# Editing an antibody against PaREP6

The target was PaREP6 from Thermoproteota, possibly a single domain of it: MEEVVEAFEEGRRVRREWADWEFINSLPPKLRAALKYYVETGDIYVASRIAGLSVDEFNELRIRARVPSVT

The starting binder was an antibody Fv: VH: EVQLVESGAEVKKPGASVKVSCKASGYTFTSSYIHWVRQAPGQRLEWMGWIRVKNGKAKYSQKFQDRVTITRDTSASTAYMELSSLRSEDTAIYYCARENSPSYTDSGLSLSSAMDYWGQGTLVTVSS VL: QSALTQPASVSGSPGQSITISCTGTSSDNVSYVLISWFQQHPGKAPKLMLYDASKRPSGVSSRFSGSKSGNTASLTISGLQAEDEADYYCSSLDGNPNYVFGGGTKLTVL

Backbone model:
């Protein structure tokens, strides 16, 4: 239980650390919100729905934003 | 006009370090990534790492992460690559290349970043 | 560790079209993001020919075109000319993300 929480928090820390915030903040509100959600949760399925994108399209967007896929 | 000018050729002995500089001009240096890419004689291009100039965050290729340090000096519009514990197989031309930060365009998800401008290359020779 | 696979060489005659492929491994998304193509003549720094899979920078001939499908990107040169003889490299941003270059393709114009 503690190991799951620590892994989740470590994933969030890594995503926050590497994300290109200048790029993310330049995006239209829907895409910006989706990337911020992904940075906080690592949940690509919900993030893609927020963005109105397919999972594959969102995956390309998070890579362009330099957000690693750690969970 | 965008220009990246690298420091001059270096000759080093095995075990030494080298620090190559890359002076940028003609654009807003802090709105870019600087990549370092090397090419040994007759060999392919090899990505070493990038630095996000705005905050100095650097990411390294796994191959080089133990020996490479990429830094920048924003007041001098200059990026640096230092490679330590040199071996003969590190003999190569070392390039810096600019990538503008990706940005949203009028066409939606279209992005406009690429390694579009390159330095002239710095030959580093490692010989005993 | 991502890899991009290119043919070692391709050849064509002046006026023909040729295509160079760039294929990522099944373990990454190298064909998804920031696919770029570079031309390198002997003794020169690489020159960007295409970015984002298919976009041309200012000053690059419309004879150069690109596409991607799945994990494979393609560079097509139409109206082949002698000066097109060079080495060609693809690059991408992988899923980590890191940058990776293909092994290069030598284009010979016969």
């Amino acid at each position: 239980m503690e190991e799951v929480v620590e892994a989740f928090e470590e994933g969030r820390r890594v995503r926050r650390e590497w994300a290109d915030w200048e790029f993310i903040n330049s995006l239209p509100p829907k895409l910006r919100a989706a990337l911020k959600y992904y940075v906080e949760t690592g949940d690509i399925y919900v993030a893609s729905r927020i963005a109105g994108l397919s999972v594959d399209e969102f995956n390309e967007l998070r890579i362009r934003a330099r957000v690693p896929s750690v969970t | 006009e965008v220009q990246l000018v690298e420091s001059g050729a270096e000759v080093k002995k095995p075990g030494a370090s080298v620090k190559v500089s890359c002076k940028a001009s003609g654009y807003t240096f802090t709105s870019s990534y600087i990549h370092w890419v090397r090419q040994a004689p007759g060999q392919r291009l090899e990505w070493m790492g990038w630095i996000r100039v705005k905050n100095g965050k650097a990411k390294y290729s796994q191959k080089f992460q133990d020996r490479v340090t990429i830094t920048r000096d924003t007041s001098a519009s200059t990026a640096y690559m230092e490679l330590s514990s040199l071996r003969s197989e590190d003999t190569a031309i070392y390039y810096c290349a600019r990538e503008n930060s990706p940005s949203y365009t009028d066409s939606g998800l279209s992005l406009s970043s690429a390694m579009d401008y390159w330095g002239q290359g710095t030959l580093v020779t490692v010989s005993s | 560790q991502s890899a991009l696979t290119q043919p070692a060489s391709v050849s064509g005659s002046p006026g023909q079209s040729i295509t160079i492929s760039c294929t990522g491994t099944s373990s990454d998304n190298v064909s998804y993001v920031l696919i770029s193509w570079f031309q390198q003549h002997p003794g020169k720094a690489p020159k960007l020919m295409l970015y984002d899979a298919s976009k041309r920078p200012s000053g690059v001939s419309s004879r150069f075109s690109g596409s991607k499908s799945g994990n494979t990107a393609s560079l097509t040169i139409s109206g082949l000319q002698a000066e097109d003889e060079a080495d060609y490299y693809c690059s991408s941003l992988d899923g980590n993300p890191n940058y990776v270059f293909g092994g290069g393709t030598k284009l010979t114009v016969l």

Numbering is sequential along each chain shown. Binder residues are marked HC (heavy chain) or LC (light chain), and unmarked residues belong to the target. Nothing was tested in a lab, so all structures and effects on binding are a model's predictions.

The site spanned two largely helical stretches of the target, Glu17 to Pro28 and Asp56 to Ser69. The heavy chain covered the first, including the rings of Trp18 and Phe23, while the light chain lay against Ile63 in the second. Both chains met at Arg66, which paired with HC Glu99 and rested against HC Tyr33, LC Leu93 and LC Pro97.

Each trial edited the working design, meaning the best one so far.

## Trial 1

From what the model said, HC E99D/S103L/Y104F with LC G95L likely diminished binding sharply. The contacts did not explain why. In CDR-H3, the shorter HC Asp99 still paired with Arg66, HC Leu103 grazed Ser26, and HC Phe104 lay against Leu27 and Pro28 as the tyrosine had. LC Leu95 kept the glycine's backbone hydrogen bond to Arg62. The edits were dropped.

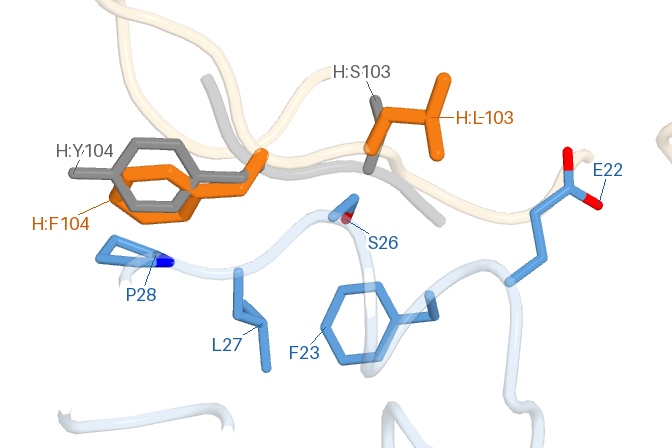
HC S103L/Y104F near Phe23, Ser26, Leu27 and Pro28, with old side chains gray, new ones orange and target residues blue. Only one of the repeated predictions is pictured each time, with dashes for its possible hydrogen bonds; only those that persist from model to model count as bonds in the text.

## Trial 2

HC Y33N/L111M with LC P97L was predicted to disfavor complex formation and was set aside. Replacing HC Tyr33 in CDR-H1 removed a hydrogen bond to Asp20 and the ring lying against Arg66. HC Met111 lost the leucine's hold on Phe23 and Arg64. These losses may have outweighed the reach of LC Leu97, which added Trp18 and Pro68.

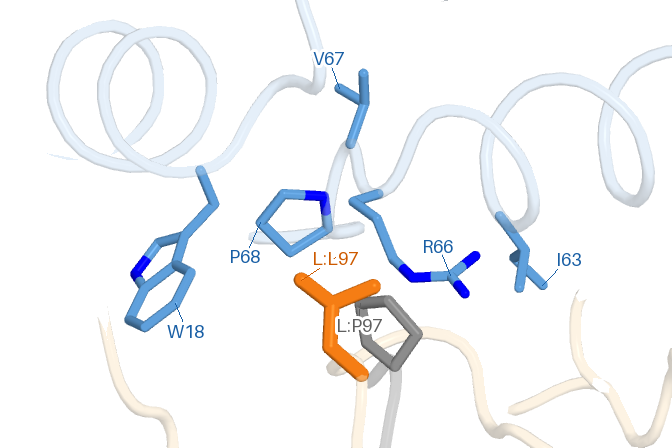
LC P97L beside Trp18, Arg66 and Pro68.

## Trial 3

With HC S101T and LC Y32S/P97T, the modelled binder held the target about as firmly. LC Thr97 took over the proline's contact with Arg66, HC Thr101 only brushed Phe23, and LC position 32 stayed out of steady contact. The starting sequence remained the working design.

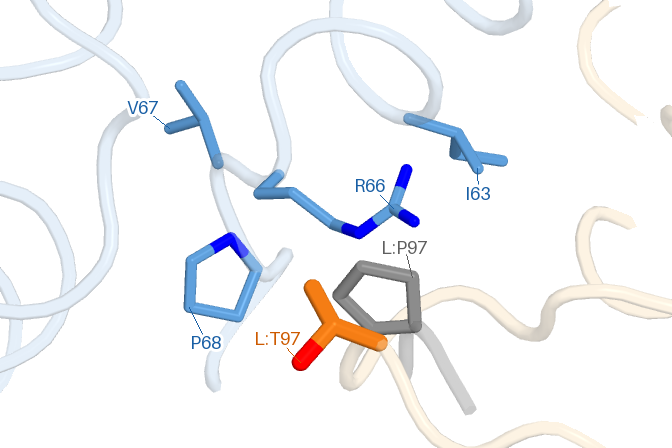
LC P97T beside Ile63, Arg66 and Pro68.

## Trial 4

According to the model, HC K57I/L111W with LC Y32R/L34F likely diminished binding. HC Ile57 kept Trp18 but gave up the lysine's salt bridge to Glu17, and LC Arg32 found no partner. HC Trp111 added Leu61, and LC Phe34 settled against Glu60, Ile63 and Arg64, while LC Val33 lost Ile63. Two new rings around Arg64 may have crowded the site. None of the edits was kept.

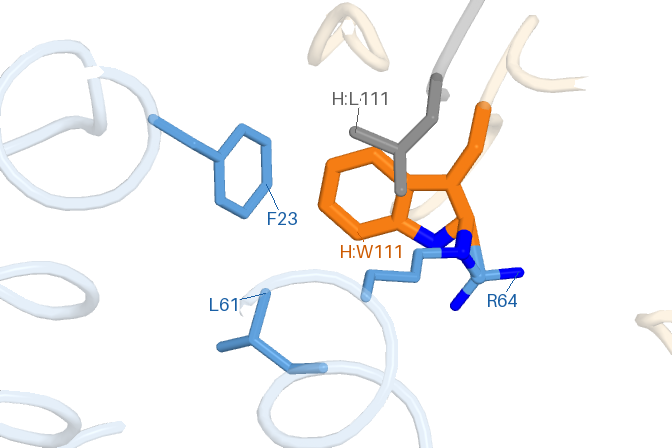
HC L111W among Phe23, Leu61 and Arg64.

## Trial 5

HC A58S with LC N29S/P97I left predicted complex formation essentially unaffected and was not retained. In CDR-L3, LC Ile97 extended the proline's contact with Arg66 to Ile63, Val67 and Pro68. HC Ser58 still skimmed Trp18, and LC Ser29 made no lasting contact. Touching more residues brought no evident net benefit.

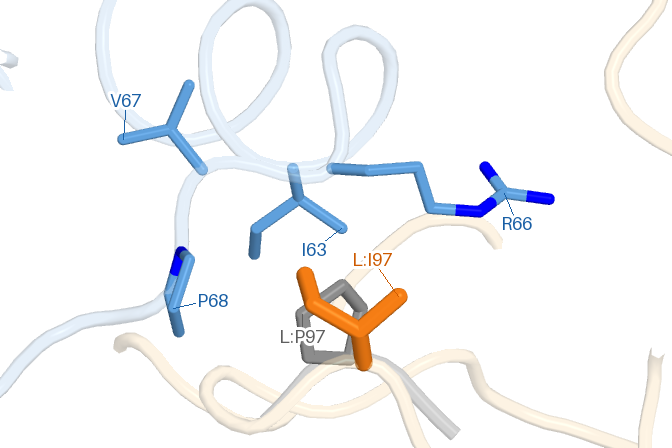
LC P97I with Ile63, Arg66, Val67 and Pro68.

## Trial 6

With HC S31R and LC Y32R/L93I, the binder was expected to hold the target about as firmly, so the working design stayed. The new arginines approached Glu22 and Asp56, but neither formed a salt bridge. LC Ile93 kept Ile63 and let go of Arg66, which HC Trp50 picked up, perhaps in compensation.

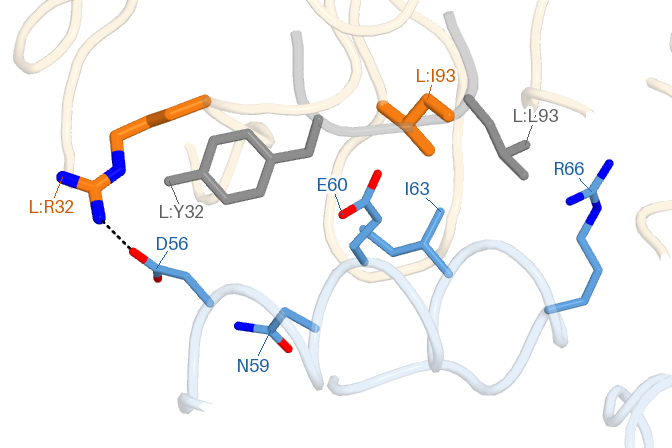
LC Y32R/L93I near Asp56, Ile63 and Arg66.

## Trial 7

From what the model said, HC K57L/S103R with LC S31N/P97L likely enhanced binding, and this became the working design. LC Leu97 spanned Trp18, Arg66 and Pro68, a nonpolar side chain linking both stretches of the site. LC Asn31 edged up to Asn59 and Arg62, where serine had made no steady contact. HC Leu57 kept Trp18 without the Glu17 salt bridge, and HC Arg103 remained peripheral.

No single edit could take the credit, and LC P97L had made the same contacts in the unsuccessful trial 2.

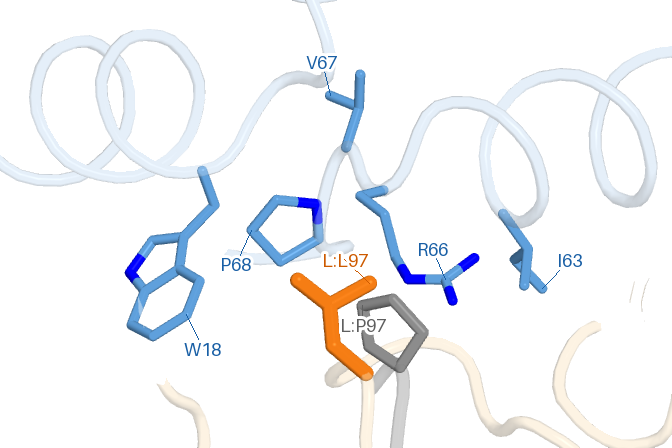
LC P97L with Trp18, Ile63, Arg66 and Pro68.

## Trial 8

HC K54Y/P102T/R103H with LC Y99R likely disfavored complex formation in the model and was discarded. HC His103 gained a hydrogen bond to Ser26, but HC Thr102 largely lost the proline's contact with Phe23. Arg66 lost HC Trp50 and its faint touch with LC position 99, while HC Tyr54 remained marginal. Proline sits well against aromatic rings, so loosening that pair plausibly contributed.

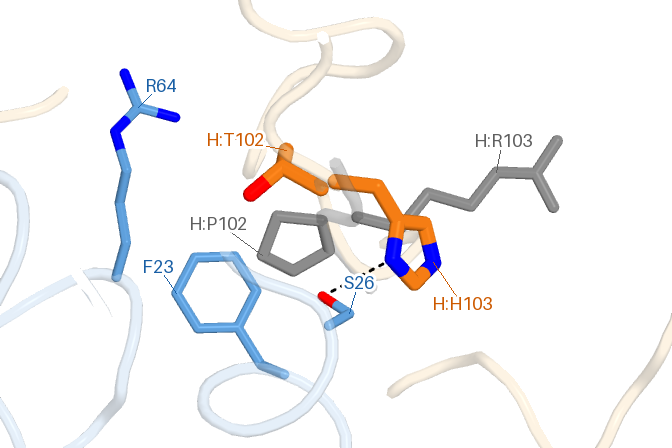
HC P102T/R103H beside Phe23 and Ser26.

## Trial 9

With LC L34I/D94G/G95Q, the modelled binder held the target about as firmly, and the edits were left behind. LC Ile34 traded Glu60 for Ile63 while keeping Arg64, and LC position 94 still only grazed Ile63. LC Gln95 lost the glycine's backbone hydrogen bonds to Arg62 and Ser69, suggesting that these were dispensable or that their loss was offset.

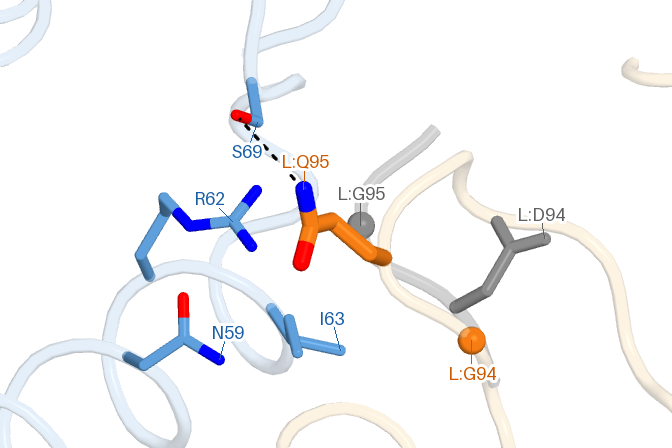
LC D94G/G95Q near Arg62, Ile63 and Ser69.

## Trial 10

By the model's account, HC L57K/R103S/S113T with LC L97G likely had little effect on binding. HC Lys57 recovered the Glu17 salt bridge, while HC Ser103 and HC Thr113 made little or no contact. LC Gly97 surrendered the leucine's packing against Trp18, Arg66 and Pro68. Either the salt bridge compensated, or the leucine mattered less than its contacts implied. The working design was unchanged.

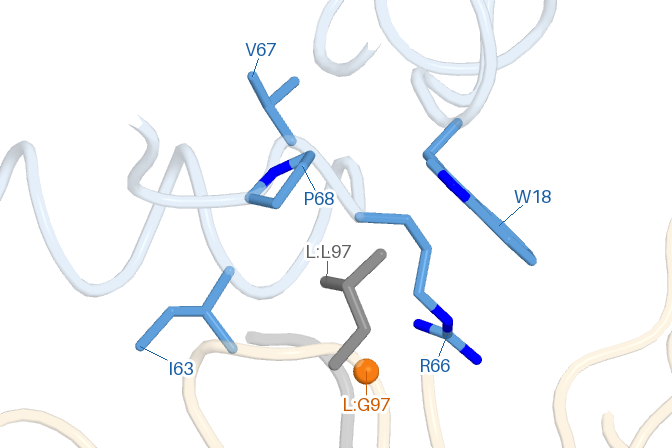
LC L97G beside Trp18, Arg66 and Pro68.

## Trial 11

HC R52K/E99R/L111I was predicted to strongly disfavor complex formation and was rejected. The binder could not be placed reliably, leaving only the old contacts as clues. HC Arg52 had hydrogen-bonded to the backbone of Trp18 and Ala19, and HC Leu111 had leaned on Arg64. HC E99R turned the acidic partner of Arg66 into a like charge, making repulsion a reasonable but unproven explanation.

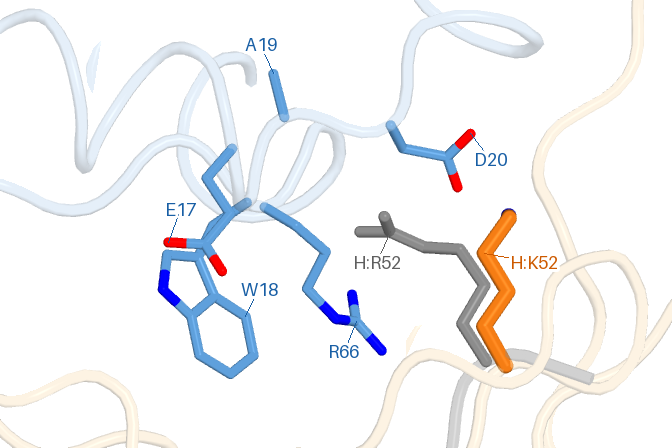
HC R52K near Trp18, Ala19 and Asp20, with the variant laid onto the earlier design's pose.

## Trial 12

With HC S113T and LC N29D/V33N, the binder was predicted to hold the target more firmly, and all three edits entered the working design. In CDR-L1, LC Val33 had rested on Ile63, whereas LC Asn33 hydrogen-bonded to Asp56 and Glu60. Nearby LC Asn31 now bonded to both the side chain and backbone of Asp56. HC Thr113 and LC Asp29 made only glancing contacts.

Amides donate hydrogen bonds to carboxylates, so a better match to this acidic helix face seemed the likeliest cause, though LC V33N was never tested alone.

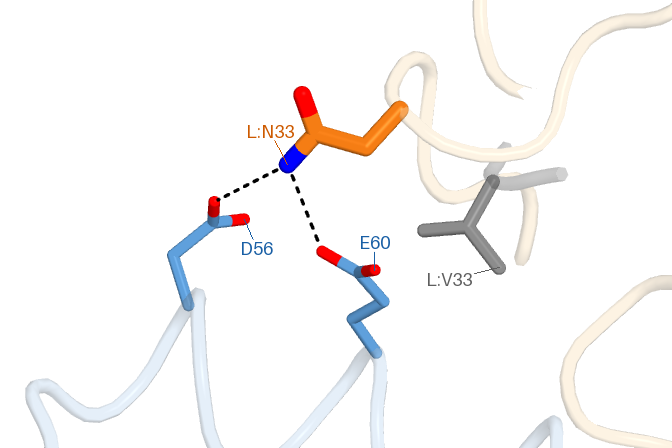
LC V33N beside Asp56 and Glu60, with the old binder laid onto the new pose.

## Trial 13

From what the model said, HC Y33V with LC D94K/L97I likely diminished binding greatly, and the set was dropped. No trustworthy complex emerged. LC Asp94 had been peripheral, and isoleucine at LC position 97 had been tolerated in trial 5. Suspicion therefore fell on HC Val33, which had neither a hydroxyl for Asp20 nor a ring for Arg66.

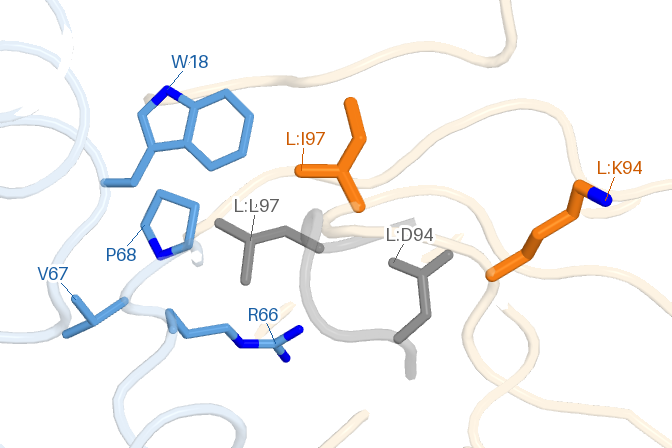
LC D94K/L97I with Trp18, Arg66 and Pro68.

## Trial 14

HC Y33A with LC G95L/L97V heavily disfavored complex formation in the model and was not kept. HC Ala33 lost both Asp20 and Arg66. LC Val97 retained only Arg66, and LC Leu95 bonded to Arg62 but no longer to Ser69. Every set replacing HC Tyr33 had fared worse, but LC G95L had also appeared in trial 1's steep decline, so either could have contributed.

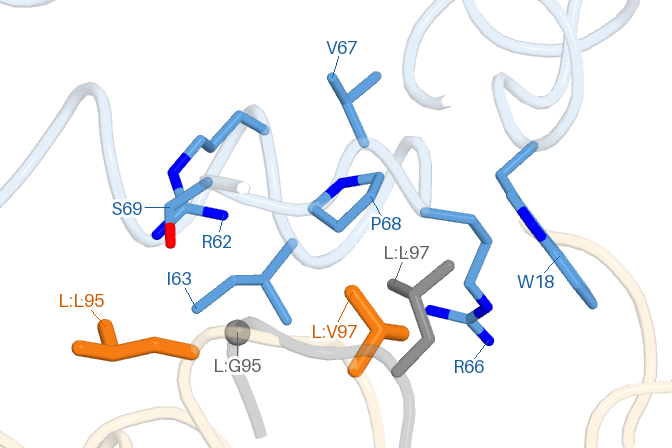
LC G95L/L97V near Trp18, Arg62, Arg66 and Ser69.

## Trial 15

With HC A58W/T113D and LC L34W/N96Y, the modelled binder held the target far less firmly, so the working design stood. HC Asp113 gained a salt bridge to Arg64, but LC Trp34 lost Ile63, and HC Trp58 and LC Tyr96 found little to touch. Elsewhere, LC Asn31 lost its bonds to Asp56, and HC Lys54 its salt bridge to Glu22. The bulky LC Trp34 may have pushed CDR-L1 out of position.

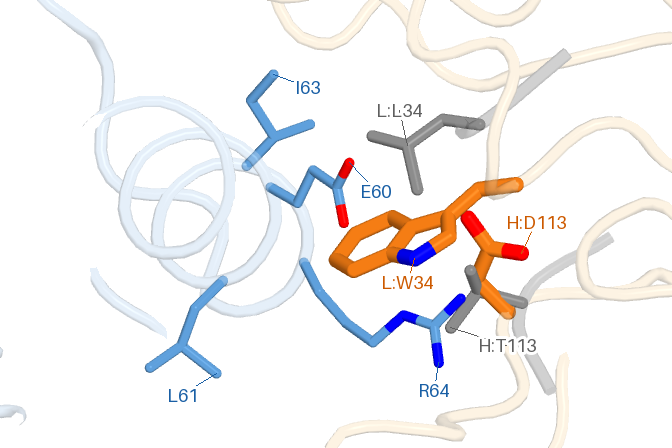
LC L34W and HC T113D around Glu60, Ile63 and Arg64.

## The final design

The best design came from trial 12 and was predicted to bind far better than the start, with a confidently modelled interface. It carried HC K57L/S103R/S113T and LC N29D/S31N/V33N/P97L.

Its sequence was: VH: EVQLVESGAEVKKPGASVKVSCKASGYTFTSSYIHWVRQAPGQRLEWMGWIRVKNGLAKYSQKFQDRVTITRDTSASTAYMELSSLRSEDTAIYYCARENSPRYTDSGLSLSTAMDYWGQGTLVTVSS VL: QSALTQPASVSGSPGQSITISCTGTSSDDVNYNLISWFQQHPGKAPKLMLYDASKRPSGVSSRFSGSKSGNTASLTISGLQAEDEADYYCSSLDGNLNYVFGGGTKLTVL

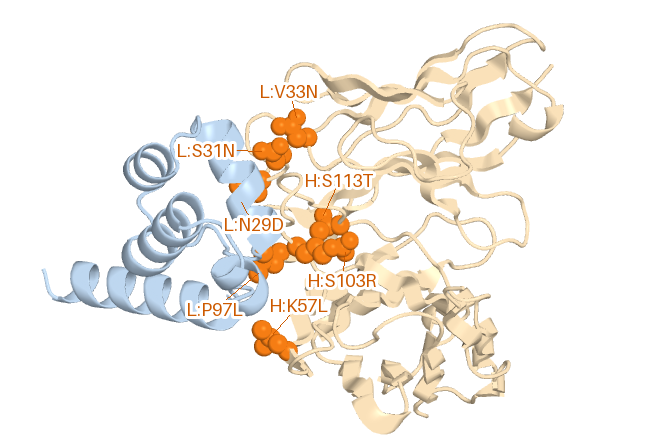
The final complex, with the target pale blue, the binder pale orange and side chains that differ from the start as orange spheres.

## What PaREP6 wants from a binder

Because edits always came in groups, each preference is an inference. The predictions favor enclosing Arg66 with an acid at HC position 99 and a tyrosine at HC position 33 that also bonds to Asp20. They also favor small hydrogen-bond donors facing Asp56 and Glu60, here LC Asn31 and LC Asn33.

Nonpolar contacts complete the modelled interface: HC Trp50 on Trp18, HC Pro102 on Phe23, HC Tyr104 on Leu27 and Pro28, and LC Leu34 and LC Leu93 on Ile63. HC Arg52 holds the backbone at Trp18 and Ala19, and LC Asp52 pairs with Arg64. Leucine fits at HC position 57 and LC position 97, though neither appears essential.

The predictions argue against shrinking HC Tyr33, putting a positive charge at HC position 99, replacing HC Leu111, or placing an aromatic ring at LC position 34 or leucine at LC position 95. They favor preserving the contacts around Arg66 and Asp56 over adding bulk or an extra salt bridge at their expense.